The target is a HigA family addiction module antitoxin from an unclassified Brevundimonas.

Target sequence: MKQHRADPIPWDGDYSRFSRPLAHPGEHLRLDYLPEFKLDAQALSRALGLSDDSLVQMLLNEQLSVSLDLASKLGVVFGTSTEYWLNLQASHDQSVVALKHRP

Starting nanobody (both chains numbered sequentially): QVQLVESGGGSVQAGGSLRLSCAASGNTRYINIMGWFRQGPGKEREGVASIITDDGRTYYTDSVKGRFTISQDNAKNTIYLQMNSLKPEDTAMYFCAGKVYGGFPGGDGGNKDYWGRGTQVTVSS

All structures described here, and every gain, loss or tie, come from computation rather than measurement.

## Design 1

Q: The starting nanobody is the first reference, the best design so far. What does R57T in its CDR2 do?

A: Predicted affinity is about unchanged, so the reference stays. R57 hydrogen-bonds to the backbone of target R17 but lies near the like charge of target R102, while T57 makes no lasting contact. Binder Y59 takes over the backbone bond, which may help explain the tie.

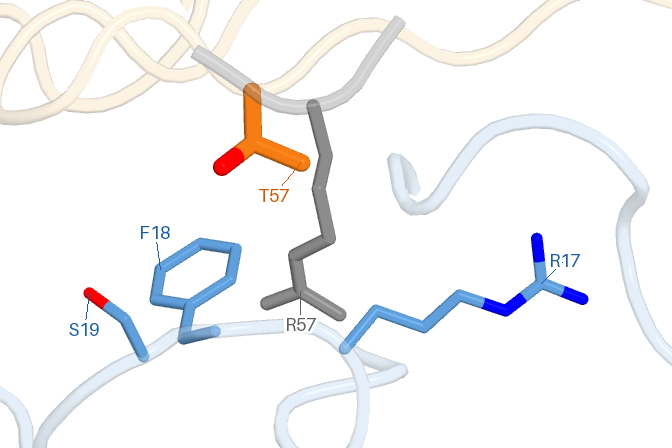
R57T near target R17, F18 and S19, with the old side chain gray, the new one orange and target residues blue. Only one of the repeated predictions is pictured each time, with dashes for its possible hydrogen bonds; a bond that most other predictions lack is treated as absent in the text.

## Design 2

Q: How does G107S in CDR3 fare?

A: It is a poorer predicted binder and is dropped. Glycine and serine both only graze target Y84, while binder S50 loses its hydrogen bond to the backbone of target P10 and binder Y30 stops packing against target D32. The loop may need glycine's flexibility here.

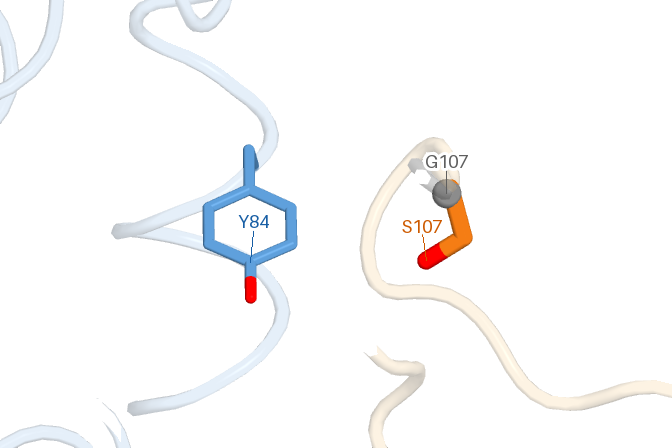
G107S beside target Y84.

## Design 3

Q: What follows from P105V, also in CDR3?

A: The design is level by the score, and proline is retained. P105 rests against target D32 and Y33, whereas valine finds no stable contact. That packing apparently contributes little.

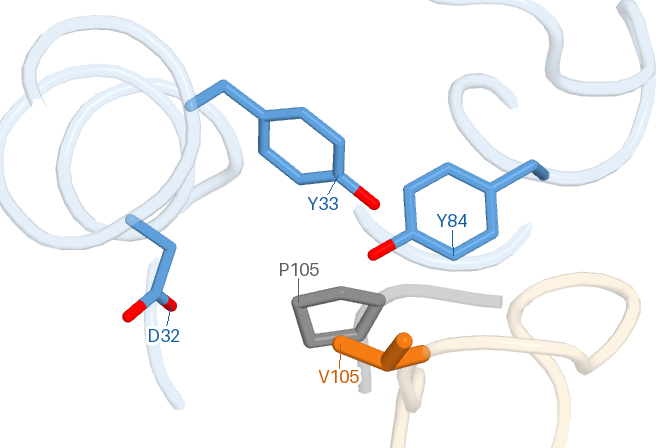
P105V with target D32, Y33 and Y84.

## Design 4

Q: What happens with the CDR2 pair D54Q/D55L?

A: The design is predicted to bind worse and is set aside. In the reference, D54 hydrogen-bonds to target S19 and D55 packs against it. Larger side chains may suit this small polar residue poorly, but the new pose is too uncertain to show their contacts or blame either replacement.

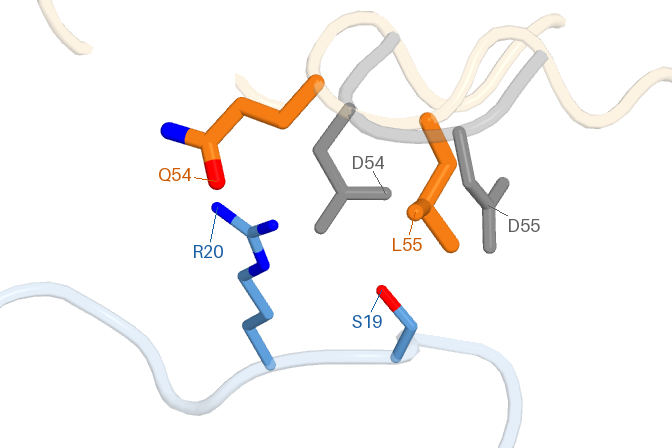
D54Q/D55L near target S19 and R20.

## Design 5

Q: How does I33L/Y59L, spanning CDR1 and CDR2, compare with the reference?

A: Predicted binding is much the same, and neither replacement is kept. Binder position 33 still packs on target W11 but leaves F18, and position 59 holds target P10 but leaves I9. Leucines may preserve enough of the hydrophobic contact to be tolerated.

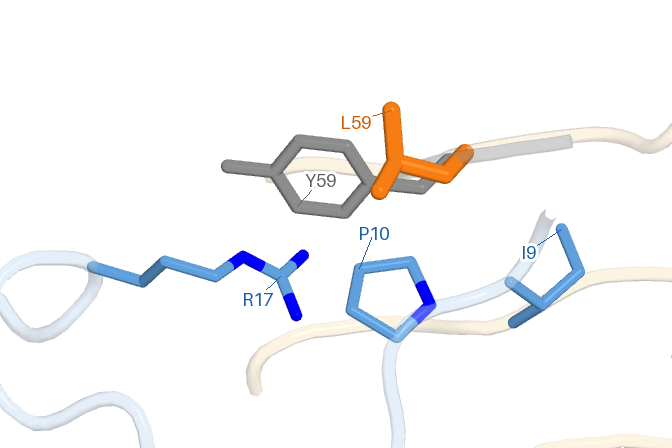
Y59L with target I9, P10 and R17.

## Design 6

Q: What is the effect of D113L in CDR3?

A: It is neutral by the score, so aspartate stays. D113 both packs against and hydrogen-bonds to target W11, while leucine can only pack. Binder K99 gains a bond to the W11 backbone, possibly offsetting the lost one.

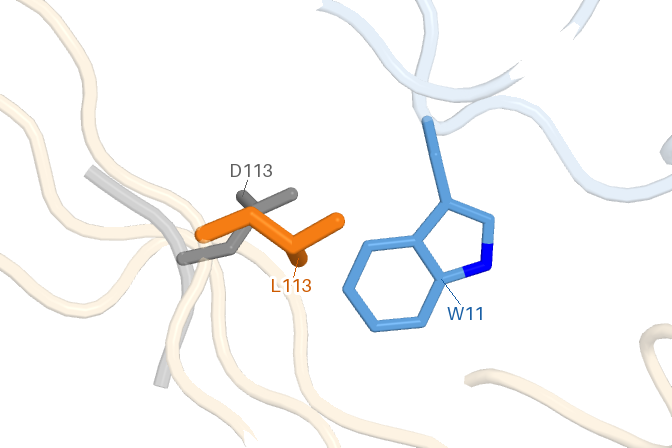
D113L beside target W11.

## Design 7

Q: What comes of I33Y/A97R, in CDR1 and CDR3?

A: Predicted affinity decreases, and the pair is discarded. Binder I33 and A97 both pack against target W11, with I33 also reaching F18. Added bulk or charge could disrupt this nonpolar seat for the tryptophan, although the variant has no reliable pose to confirm that or separate the replacements.

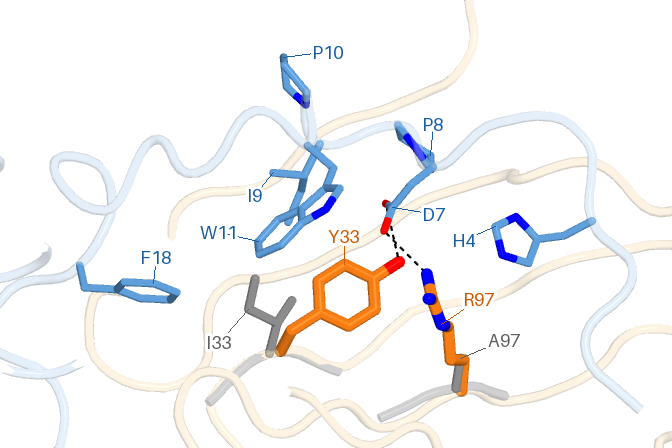
I33Y/A97R near target I9, P10, W11 and F18.

## Design 8

Q: How does D55T in CDR2 fare?

A: It is a predicted gain and becomes the reference. Threonine packs against target S19 as aspartate did, and binder D54 now packs there too. Binder Y59 gains a hydrogen bond to target R17, while binder R57 loses both its bond to that residue's backbone and its closeness to the like-charged target R102. A small, uncharged side chain may let CDR2 settle more favorably.

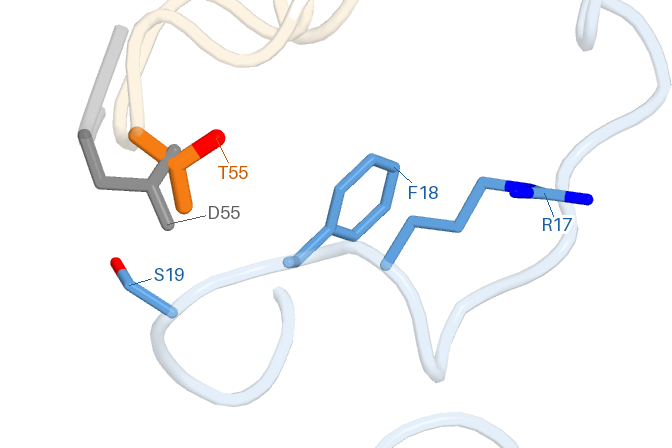
D55T with target R17, F18 and S19.

## Design 9

Q: What does G109Y in CDR3 do?

A: The design is inferior by the score, so glycine remains. G109 lies lightly against Y84, N87 and L88 on a target helix. Tyrosine packs on Y84, but the backbone hydrogen bond from binder D108 to target N87 disappears, suggesting that the ring displaces the loop.

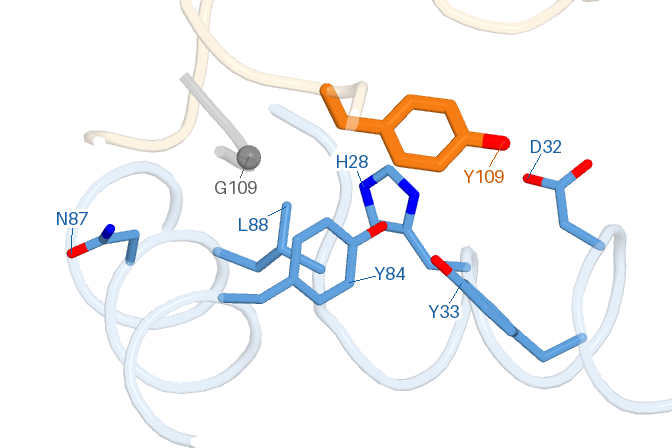
G109Y near target Y84, N87 and L88.

## Design 10

Q: What results from Y30F/G110N, in CDR1 and CDR3?

A: Predicted affinity decreases sharply, and both are dropped. Lacking the hydroxyl of binder Y30, phenylalanine still packs on target A23 and H28 but loses both the hydrogen bond and the packing with target D32. Binder N110 bonds to target N87, which glycine only brushed. The missing D32 bond is a plausible cause, though neither replacement is tested alone here.

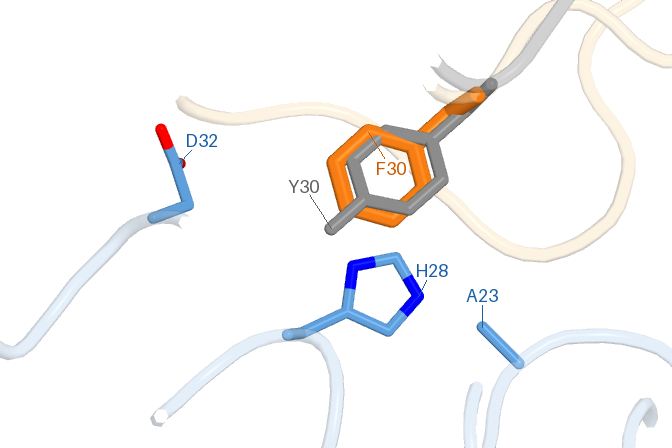
Y30F with target A23, H28 and D32.

## Design 11

Q: How does K99R in CDR3 compare?

A: It is predicted to bind worse, and lysine is retained. K99 packs on target W11; arginine does too, adding a hydrogen bond to its backbone and a salt bridge with target D12. Binder I33 loses its packing on target F18, however. The contacts do not clearly explain the result, but extra polar bonds evidently guarantee no gain.

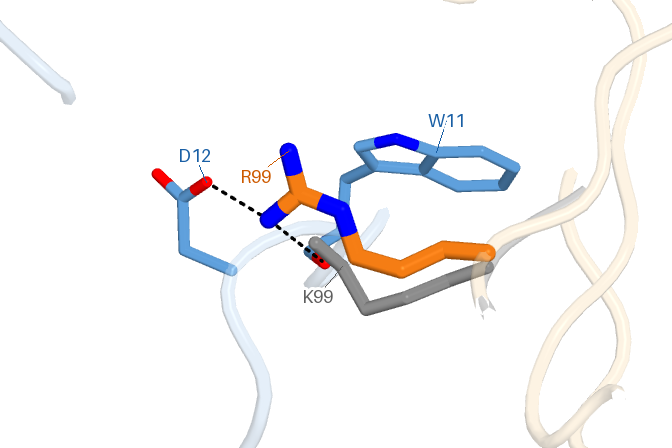
K99R beside target W11 and D12.

## Design 12

Q: What happens with D54H/Y59F in CDR2?

A: The outcome is a large predicted loss, and the reference stands. Binder D54 hydrogen-bonds to both the side chain and backbone of target S19, whereas histidine only packs on R20. Binder F59 keeps target I9 and P10 but loses tyrosine's packing and hydrogen bond with R17. These polar links probably matter, although their separate shares are unknown.

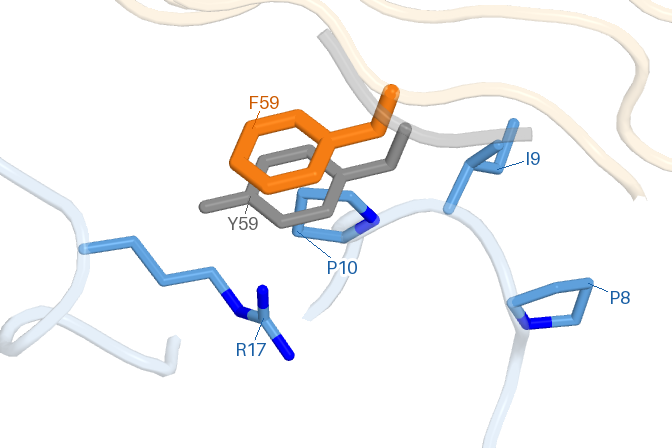
Y59F with target I9, P10 and R17.

## Design 13

Q: What is the effect of D108S in CDR3?

A: The design is a poorer predicted binder and is not kept. Both residues hydrogen-bond to target N87 through their own backbone, so the contacts leave the loss unexplained. Aspartate might help shape the loop.

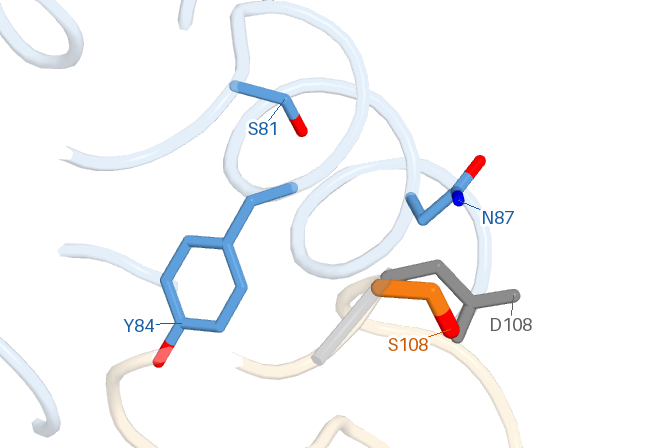
D108S near target S81, Y84 and N87.

## Design 14

Q: How does T55D/G107R, in CDR2 and CDR3, fare?

A: Predicted affinity decreases, so the reference is unchanged. Binder D55 packs on target S19 and adds a hydrogen bond to it, while R107 makes no lasting contact where glycine skimmed target S81 and Y84. The bonds from binder Y59 to target R17 and from binder D108 to target N87 vanish. Both loops may be disturbed, and either replacement could be responsible.

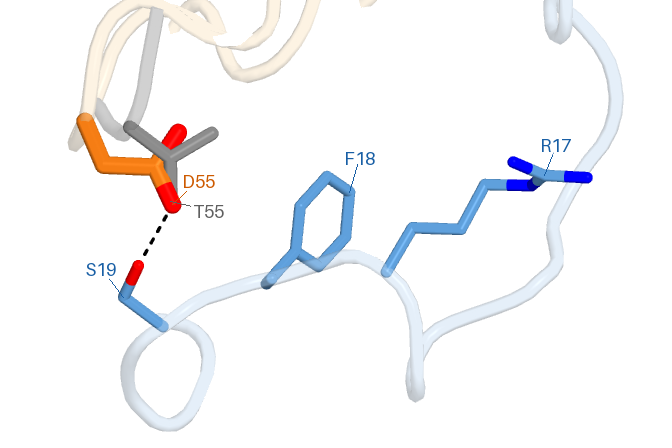
T55D with target R17, F18 and S19.

## Design 15

Q: What does Y101W in CDR3 do?

A: It is superior by the score and is carried forward as the reference. Y101 packs against target Y15, F18 and L22. Tryptophan keeps all three, reaches target G13 and hydrogen-bonds to Y15, while binder S50 gains packing on target W11. The broader ring probably covers this largely hydrophobic patch more fully.

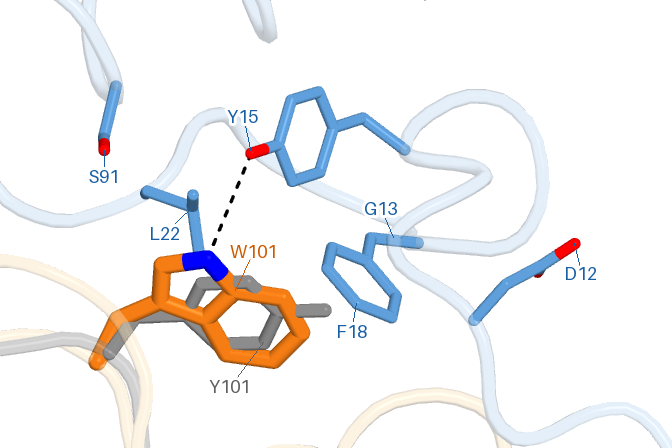
Y101W among target G13, Y15, F18 and L22.

## Design 16

Q: What follows from T55D alone in CDR2, with W101 now present?

A: The design is predicted to bind far worse, and threonine stays. Aspartate trades threonine's packing on target S19 for a hydrogen bond, while binder D54 loses its own packing there and its bond to the S19 backbone. As in design 8, the comparison favors threonine, perhaps because a second carboxylate unsettles D54.

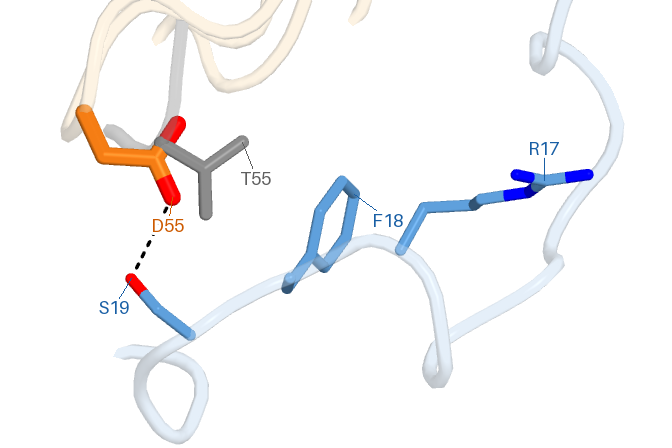
T55D beside target R17, F18 and S19.

## Design 17

Q: How does G110W in CDR3 compare?

A: It is a predicted loss and is left behind. Glycine scarcely meets target N87, whereas tryptophan packs along N87, A90 and S91. These added contacts do not explain the decline; the loop may pay a conformational price for giving up glycine.

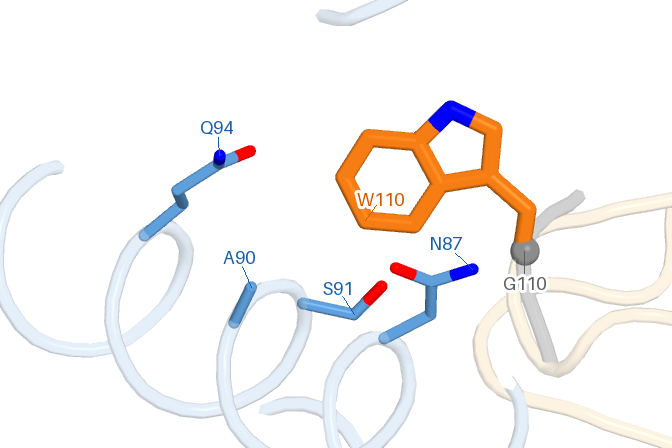
G110W near target N87, A90 and S91.

## Design 18

Q: What results from Y30W/G98M, in CDR1 and CDR3?

A: Predicted affinity increases, making this the new reference. Binder W30 preserves tyrosine's packing on target A23, H28 and D32 and its hydrogen bond to D32, and extends to E27 and L31. Binder N27 gains a bond to target D32, and binder I31 packs on target F18 and R20, though binder W101 loses its bond to target Y15. M98, like glycine, hardly reaches target W11. The contacts point toward W30, but the credit belongs to the pair.

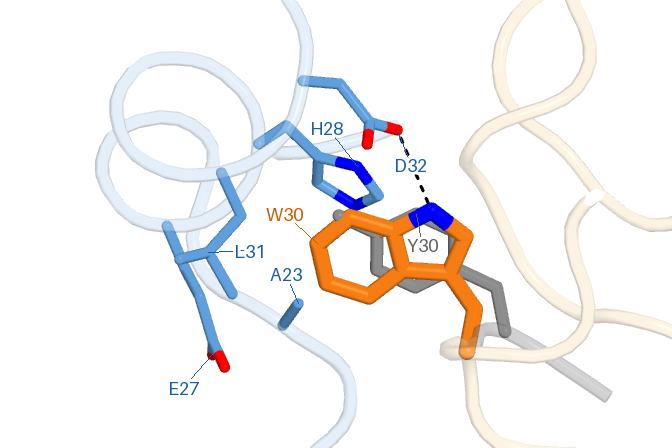
Y30W with target A23, E27, H28, L31 and D32.

## What the target wants

The best design overall carries Y30W/D55T/G98M/Y101W. It is a far better predicted binder than the start, and its modelled interface is confident.

Final sequence: QVQLVESGGGSVQAGGSLRLSCAASGNTRWINIMGWFRQGPGKEREGVASIITDTGRTYYTDSVKGRFTISQDNAKNTIYLQMNSLKPEDTAMYFCAMKVWGGFPGGDGGNKDYWGRGTQVTVSS

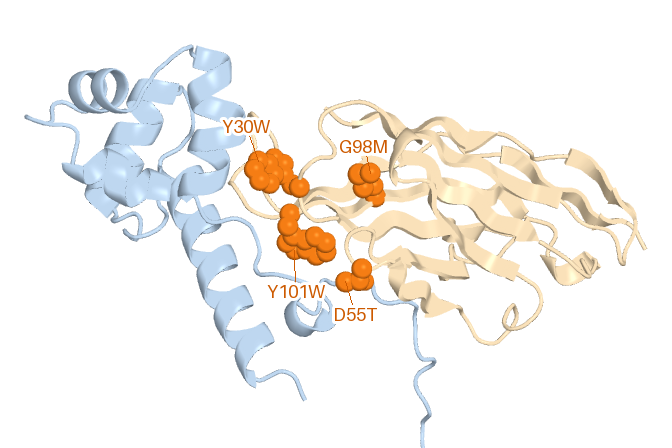
The final complex, with the target pale blue, the binder pale orange and side chains that differ from the start as orange spheres.

The predictions favor large aromatic side chains at two binder positions. Tryptophan at 101 covers target Y15, F18 and L22. At 30, they favor a ring that can also donate a hydrogen bond to target D32, with tryptophan appearing in the best design alongside M98. Binder N27 and R29 add a hydrogen bond and a salt bridge to the same aspartate.

Target W11 sits among binder I33, F37, S50, A97, K99 and D113. Leucine is tolerated at 33 and 113, while the bulkier I33Y/A97R and K99R are disfavored. Around target S19, the predictions favor a hydrogen-bonding aspartate at binder position 54 next to a small, neutral threonine at 55. The binder side chains at 57 and 105 appear less important.

Along the target helix bearing Y84 and N87, the predictions favor keeping binder G107, D108, G109 and G110. They argue against enlarging those glycines, restoring aspartate at 55, or giving up the hydrogen bonds from positions 30 and 54, even when a replacement brings new contacts.